Side-chain replacements in a minibinder against an Anaerofustis flavodoxin domain-containing protein

The target was a flavodoxin domain-containing protein from Anaerofustis.

Target sequence: MNKIMLIYASKHGSSKEYTDMIGNELNIKAVDIDEFDSVKKEDFDTIIFVSGVYASKINKIDKIKNVFNNFKNIIICPVGFSEYNENTKKNIESNFTEEELNKIKIFYLRGAFDYSKLSFMEKMMMNMMKKMLKKDPGEHKEMLDAFDKPISFVSKDNIKDLTTYVKEI

Starting binder sequence: SPAERSERITRLLLAPLAATLEKRPGPDDQEVIDRAVNIGQILFGDAVDPAEVRRRLEETVAEVRAR

The two are predicted to dock like this:
Amino acid sequence: MNKIMLIYASKHGSSKEYTDMIGNELNIKAVDIDEFDSVKKEDFDTIIFVSGVYASKINKIDKIKNVFNNFKNIIICPVGFSEYNENTKKNIESNFTEEELNKIKIFYLRGAFDYSKLSFMEKMMMNMMKKMLKKDPGEHKEMLDAFDKPISFVSKDNIKDLTTYVKEI
Amino acid sequence: SPAERSERITRLLLAPLAATLEKRPGPDDQEVIDRAVNIGQILFGDAVDPAEVRRRLEETVAEVRAR
């Protein structure tokens, strides 16, 4: 039977929610990426890494890349707000070389957005963009209020392809 | 057109980027670019080509820093 190490990069947000769902479905305990170096890795043949995407970059992916050769199966679960399409796929894959892409399996998990969770800098930038759009709204007028409320696409249905794949290997 | 939409979105991102750079005496221009790209992706989704937006924002940073 495959022995799975489930790793997460954030204690909060939709990536943590998905980590909990995956752990419950597969009956495995998750490991914080910050504790990864202290974990005995030779007992595991499969790694599942769940991490948020920020500006097309998978958070803390470099810590996992260092051990790609230590695992038979490497599964990356990027968590992002954008709908999964060819552009999102290309952006996710840009985190990897062709050699690295040949070693991994990617399951994109659609997450959530909450304006109140943005950094001060991000709130300032978004407010400036809103001000500029009010002066010249064009085709983007409806976007001005789109993010006043939390928007979540987090769903247990979104992990089904991942958990099916894991149970088959 | 998709190209015209992407160009308009890029221009909308340049103003908050420039203002942020002027207000931050700190060193991390790449952090400012990353945040602008992230905001653009949140607001405009698929209409944003992040590689092209990043390239344009990096050009703007270089221009601001050279003056």

All structures and binding effects described here were predicted by computation, and none was measured.

The first trial made the replacement Arg35→Ile in the binder's second helix. The arginine lay against target Tyr54, Met121 and Glu122, with a hydrogen bond to Ser119 and a salt bridge to Glu122. The variant's predicted binding far outperformed that of the starting design, and it became the current lead. Isoleucine gave up the polar bonds and settled against target Met121, Glu122 and Met125, suggesting that a compact, uncharged side chain suited this methionine-lined patch.

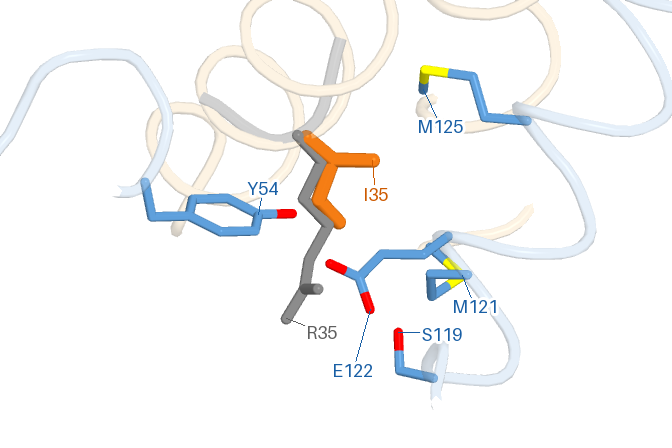
Arg35→Ile, with the old side chain in gray, the new one in orange, and target Tyr54, Ser119, Met121, Glu122 and Met125 in blue. Throughout, dashed lines are the polar contacts of just the one model drawn; the text goes by what most predictions agree on, which may be fewer bonds.

The second trial tested Phe44→His in the same helix, where phenylalanine nestled among target Met129, Leu133, His140 and Met143. With this replacement, predicted binding got worse. Histidine kept His140 and Met143 but lost Met129 and Leu133, probably because its smaller, more polar ring filled the greasy site less well.

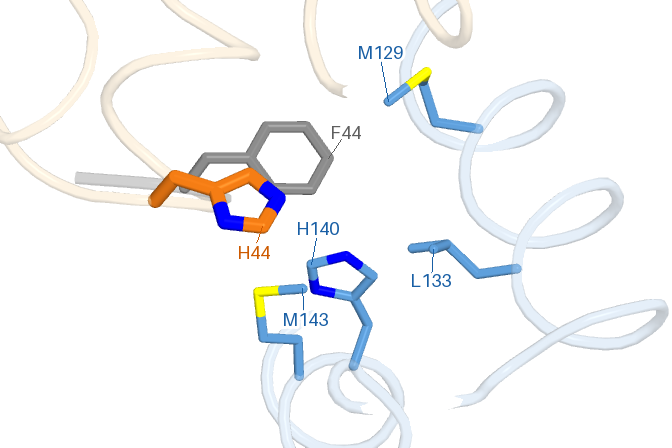
Phe44→His beside target Met129, Leu133, His140 and Met143.

Next, Phe44→Tyr added a hydroxyl to the binder ring occupying that site. Versus the current lead, the variant was predicted to bind worse. Tyrosine hydrogen-bonded to target His140 and touched Met143, but it too lost Met129 and Leu133. The new bond apparently did not repay the lost nonpolar contact.

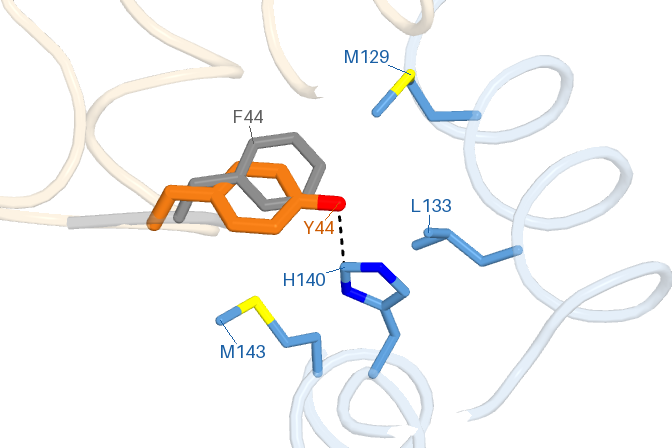
Phe44→Tyr beside target Met129, Leu133, His140 and Met143.

Phe44→Lys exchanged the same ring for a flexible, positively charged chain. This variant's computed binding fell far short of the current lead's, so Phe44 stayed. No reliable bound arrangement emerged, but burying a charge among methionine and leucine side chains would likely be costly.

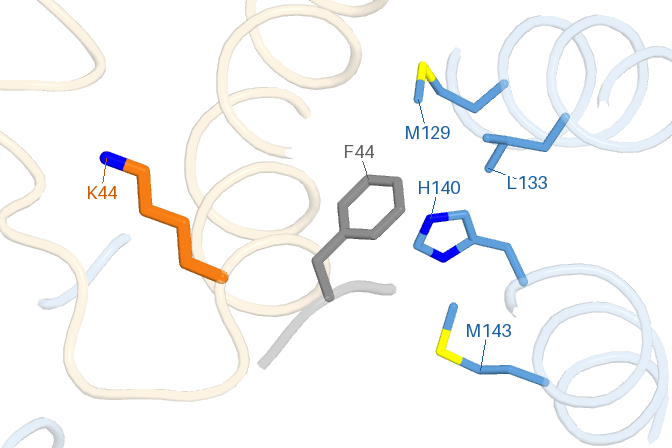
Phe44→Lys laid onto the earlier design's pose, with target Met129, Leu133, His140 and Met143.

The fifth trial, Ile35→Asp, revisited the binder residue resting on target Met121, Glu122 and Met125. Here, modelled binding weakened. Aspartate gained a hydrogen bond to target Tyr54 but lost Met121 and brought its negative charge close to Glu122. Repulsion between the two acids was a plausible cause.

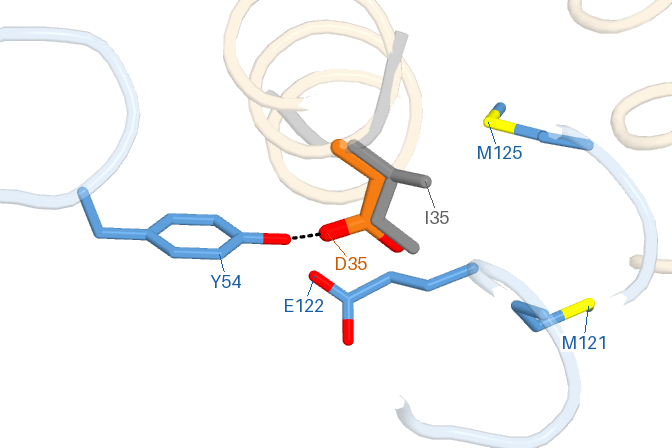
Ile35→Asp with target Tyr54, Met121, Glu122 and Met125.

Asn38→Met altered a residue in the binder's second helix that touched target loop residues Tyr54 and Ala55 and hydrogen-bonded to the Ala55 backbone. Against the current lead, the variant was predicted to bind far worse. Its placement on the target was too uncertain to assign contacts. Methionine is longer and cannot donate that hydrogen bond, and either difference could have mattered.

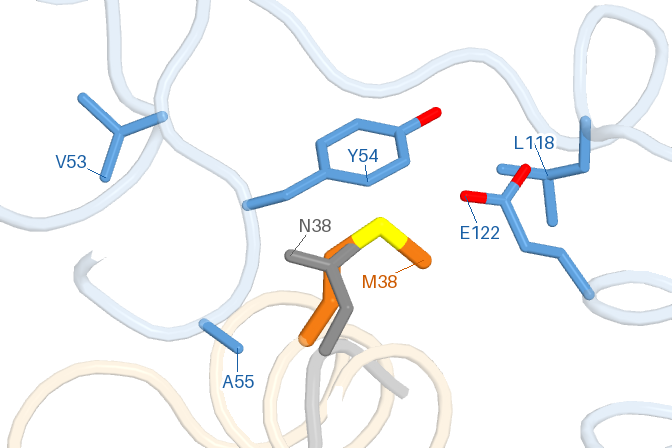
Asn38→Met with target Val53, Tyr54, Ala55, Leu118 and Glu122.

In the binder's third helix, Arg54→Lys changed a positive residue that sat near the target's likewise positive Lys57. The variant's predicted binding paralleled that of the current lead, and the arginine was retained. Lysine remained close to Lys57, so any repulsion presumably persisted.

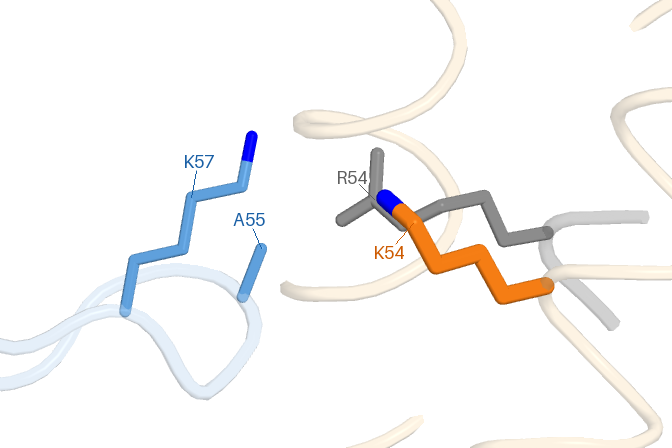
Arg54→Lys near target Ala55 and Lys57.

The eighth trial was Gln41→Phe, in the binder's second helix. Glutamine touched target Ala55 and hydrogen-bonded to both the backbone and side chain of Ser56. With phenylalanine, computed binding declined. The ring leaned on target Ser56 and Asn91 without those bonds, suggesting that this polar loop rewarded hydrogen bonding more than nonpolar bulk.

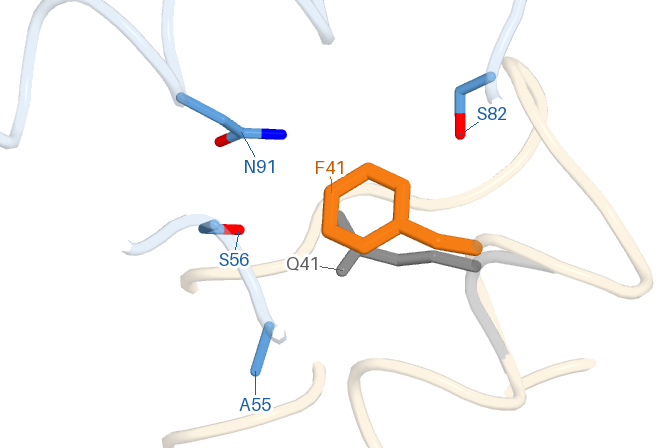
Gln41→Phe with target Ala55, Ser56, Ser82 and Asn91.

Ala19→Leu enlarged a residue in the binder's first helix that contacted target Met128. Compared with the current lead, the variant was expected to bind about equally well, and it was not kept. Leucine still met only Met128, so its extra carbons seemed to find little more to cover.

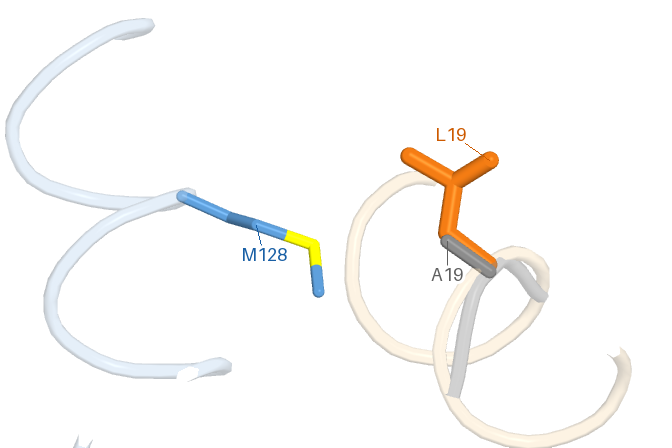
Ala19→Leu next to target Met128.

Earlier in that helix, Arg5→Lys replaced an arginine that formed a salt bridge with target Glu139. The variant's modelled binding roughly matched the current lead's, and Arg5 stayed. Lysine only grazed Glu139, though the pairing may have been worth little, as is common when water competes for the charges.

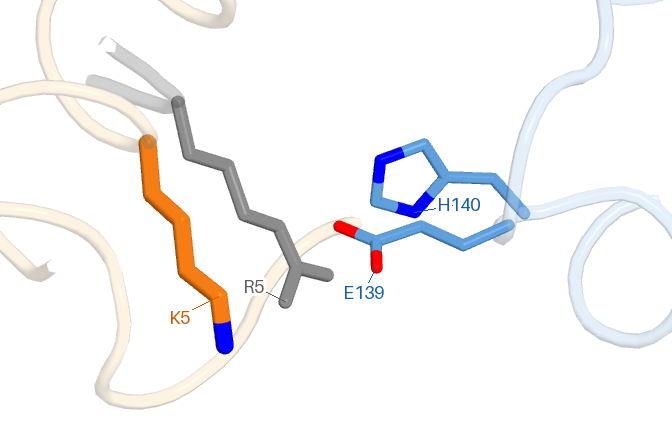
Arg5→Lys near target Glu139 and His140.

The eleventh trial, Leu17→Lys, changed a residue in the binder's first helix that made only glancing contact with target Met125. In this case, predicted binding got far worse. The complex could not be modelled with confidence, and so faint a contact did not explain the loss. One possibility was that the charge disturbed the packing of the binder's own helices.

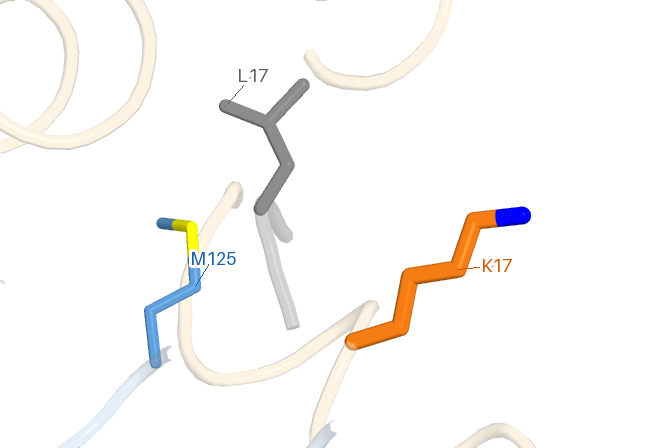
Leu17→Lys laid onto the earlier design's pose, with target Met125.

Thr20→Val swapped a hydroxyl for a methyl where the binder's first helix met target Met121, Met124 and Met125. Versus the current lead, the variant was computed to bind about as well, and threonine was retained. Valine touched the same methionines, implying that the branched shape counted for more than the hydroxyl.

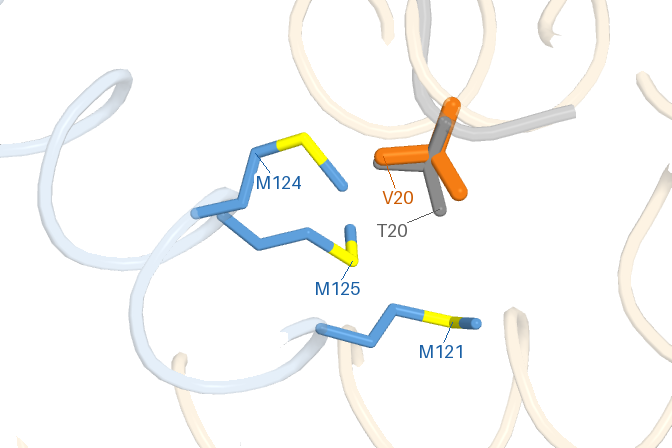
Thr20→Val among target Met121, Met124 and Met125.

Asp34→Ile replaced an acid in the binder's second helix that lay against target Tyr54 and Ala55 and formed a salt bridge with Lys57. The variant's predicted binding underperformed the current lead's by a wide margin. Isoleucine preserved the contacts with Tyr54 and Ala55 but could not pair with Lys57, which pointed to the salt bridge as the important loss.

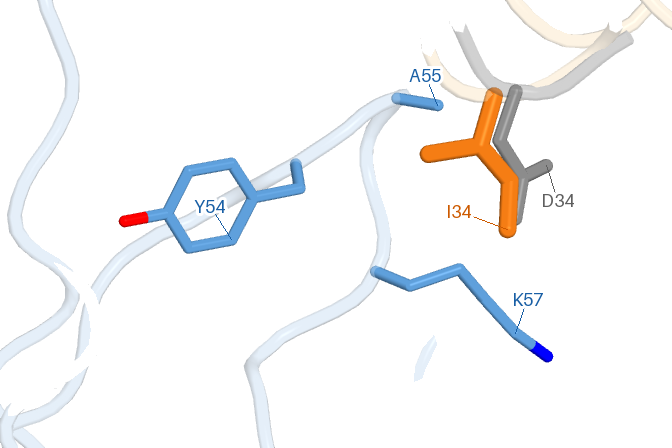
Asp34→Ile with target Tyr54, Ala55 and Lys57.

The fourteenth trial, Ile35→Thr, put a smaller, more polar residue where the binder touched target Met121, Glu122 and Met125. Modelled binding stayed about where it was, and Ile35 remained. Threonine held the same partners. Both it and isoleucine are neutral and branch near the backbone, which may explain why they fared better than arginine or aspartate.

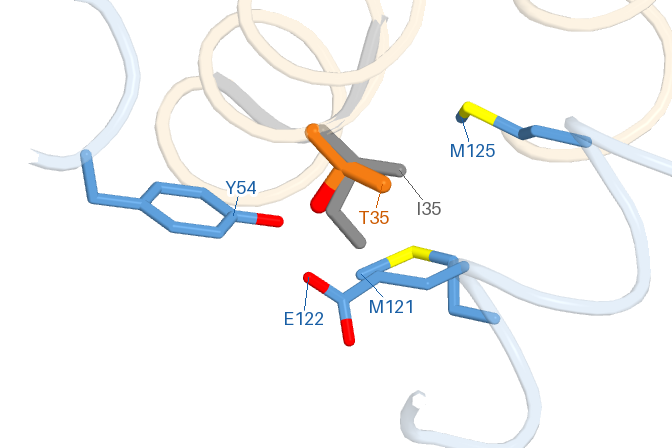
Ile35→Thr with target Tyr54, Met121, Glu122 and Met125.

Leu17→Ala then shortened the binder leucine that brushed target Met125. Relative to the current lead, the variant was predicted to bind better, and Ala17 was carried forward alongside Ile35. Alanine also scarcely reached Met125, but contacts shifted elsewhere: binder Val32 took over from Ala36 against target Met125, and binder Leu12 from Pro16 against target Met132. A small, uncharged residue may have let the helices settle differently without the penalty of lysine's charge.

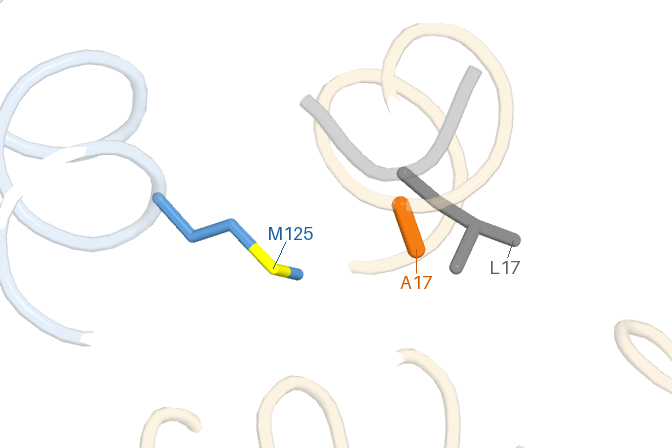
Leu17→Ala near target Met125.

Pro27→Ala fell in the loop between the binder's first two helices, where proline had no lasting contact with the target. With this replacement, predicted binding got far better, and the variant became the current lead. Alanine rested on target Met121, while binder Pro16 picked up target Met125 and Met132, and binder Ala19 picked up Met128. Removing proline's backbone constraint probably helped the loop and first helix fit against the methionines.

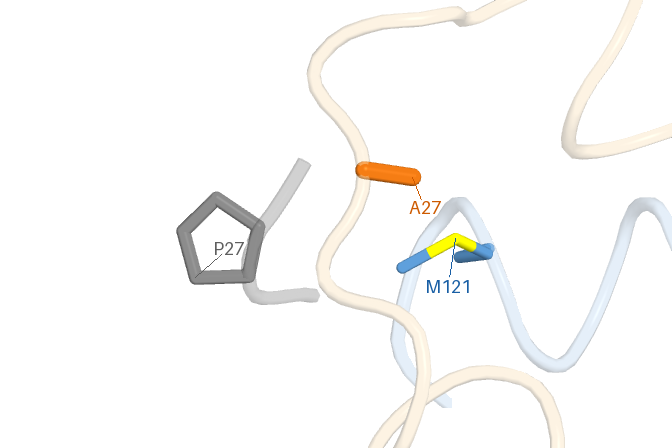
Pro27→Ala with target Met121, the old binder laid onto the new pose.

The seventeenth trial, Val37→Ile, lengthened a side chain in the binder's second helix that touched target Ala55. Against the current lead, the variant was expected to bind about equally well, so valine stayed. Isoleucine also touched only Ala55, and its added carbon appeared to offer little.

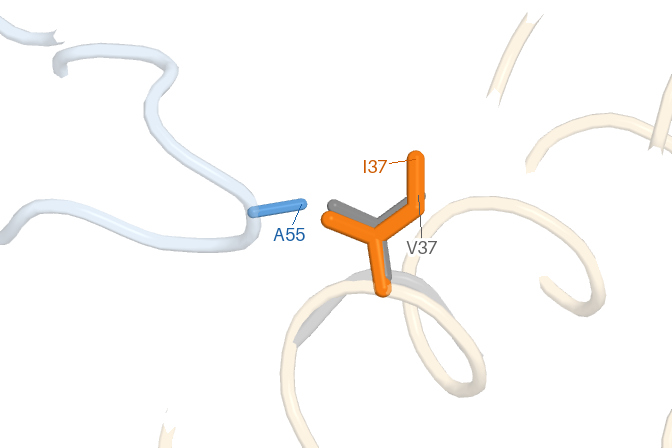
Val37→Ile next to target Ala55.

Pro50→Tyr changed a residue in the binder's third helix that sat against target Ser56 and Asn91. The variant's computed binding was on a par with the current lead's, and it was not adopted. Tyrosine found no consistent partner on the target, suggesting that the proline's contacts had contributed little.

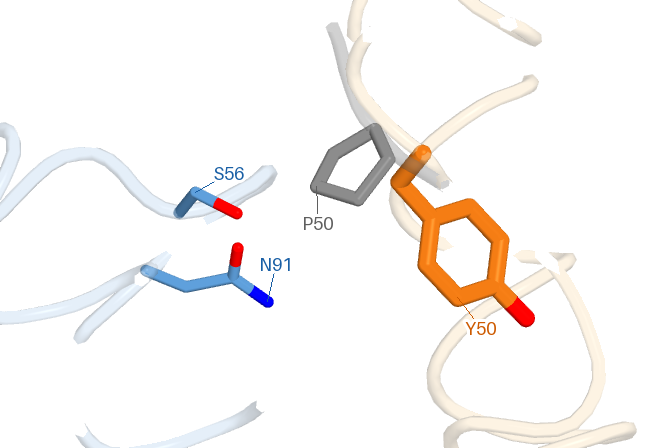
Pro50→Tyr with target Ser56 and Asn91.

Asn38→Thr returned to the binder asparagine that touched target Tyr54 and Ala55 and bonded to the Ala55 backbone. With threonine, predicted binding worsened, and Asn38 was kept. The hydrogen bond and the Tyr54 contact survived, but packing against Ala55 did not, and binder Gln41 lost its hold on target Ala55 and the Ser56 backbone. Together with the methionine result, this suggested that the site needed asparagine's shape as well as its hydrogen bond.

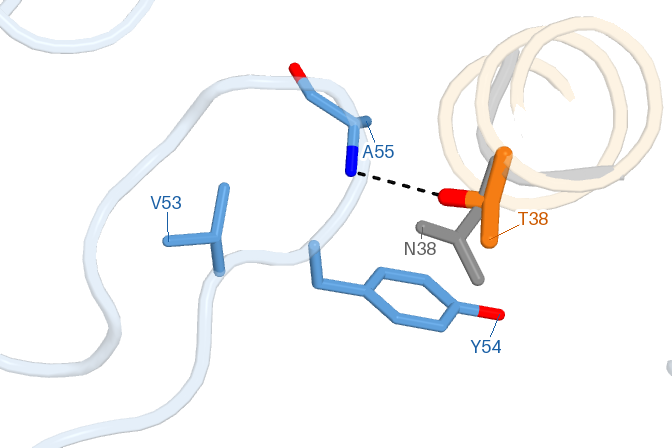
Asn38→Thr with target Val53, Tyr54 and Ala55.

The best design overall combined Arg35→Ile, Leu17→Ala and Pro27→Ala. It was predicted to bind far better than the start, with a confidently modelled interface.

Final binder sequence: SPAERSERITRLLLAPAAATLEKRPGADDQEVIDIAVNIGQILFGDAVDPAEVRRRLEETVAEVRAR

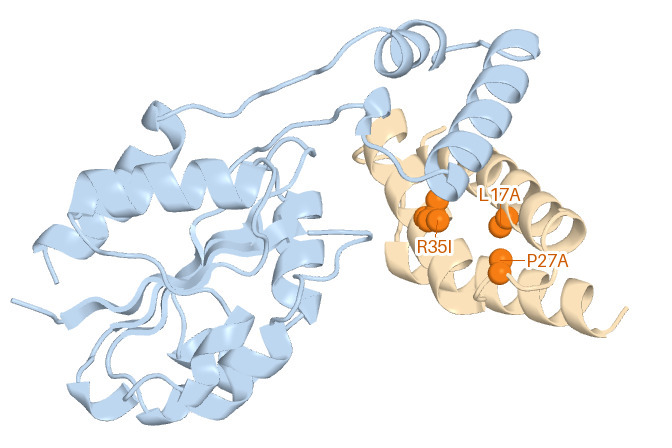
The final complex, with the target in pale blue, the binder in pale orange, and the side chains that differ from the start as orange spheres.

Taken together, the predictions favored a binder that met the target's methionine-rich helical surface with uncharged, well-fitting side chains. On the binder, that meant phenylalanine at position 44 and a compact, branched residue such as isoleucine or threonine at 35. Alanine was favored at 17 and 27, apparently for helping the rest of the interface settle. Along the target loop from Tyr54 to Lys57, the predictions favored specific polar partners on the binder: Asp34 for its salt bridge, and Asn38 and Gln41 for their hydrogen bonds.

The replacements tried at binder positions 5, 19, 20, 37, 50 and 54 made little predicted difference. The choices to avoid, on this evidence, were lysine at 17 or 44, a more polar ring at 44, arginine or aspartate at 35, proline at 27, threonine at 38, and nonpolar side chains in place of the polar partners at 34, 38 and 41.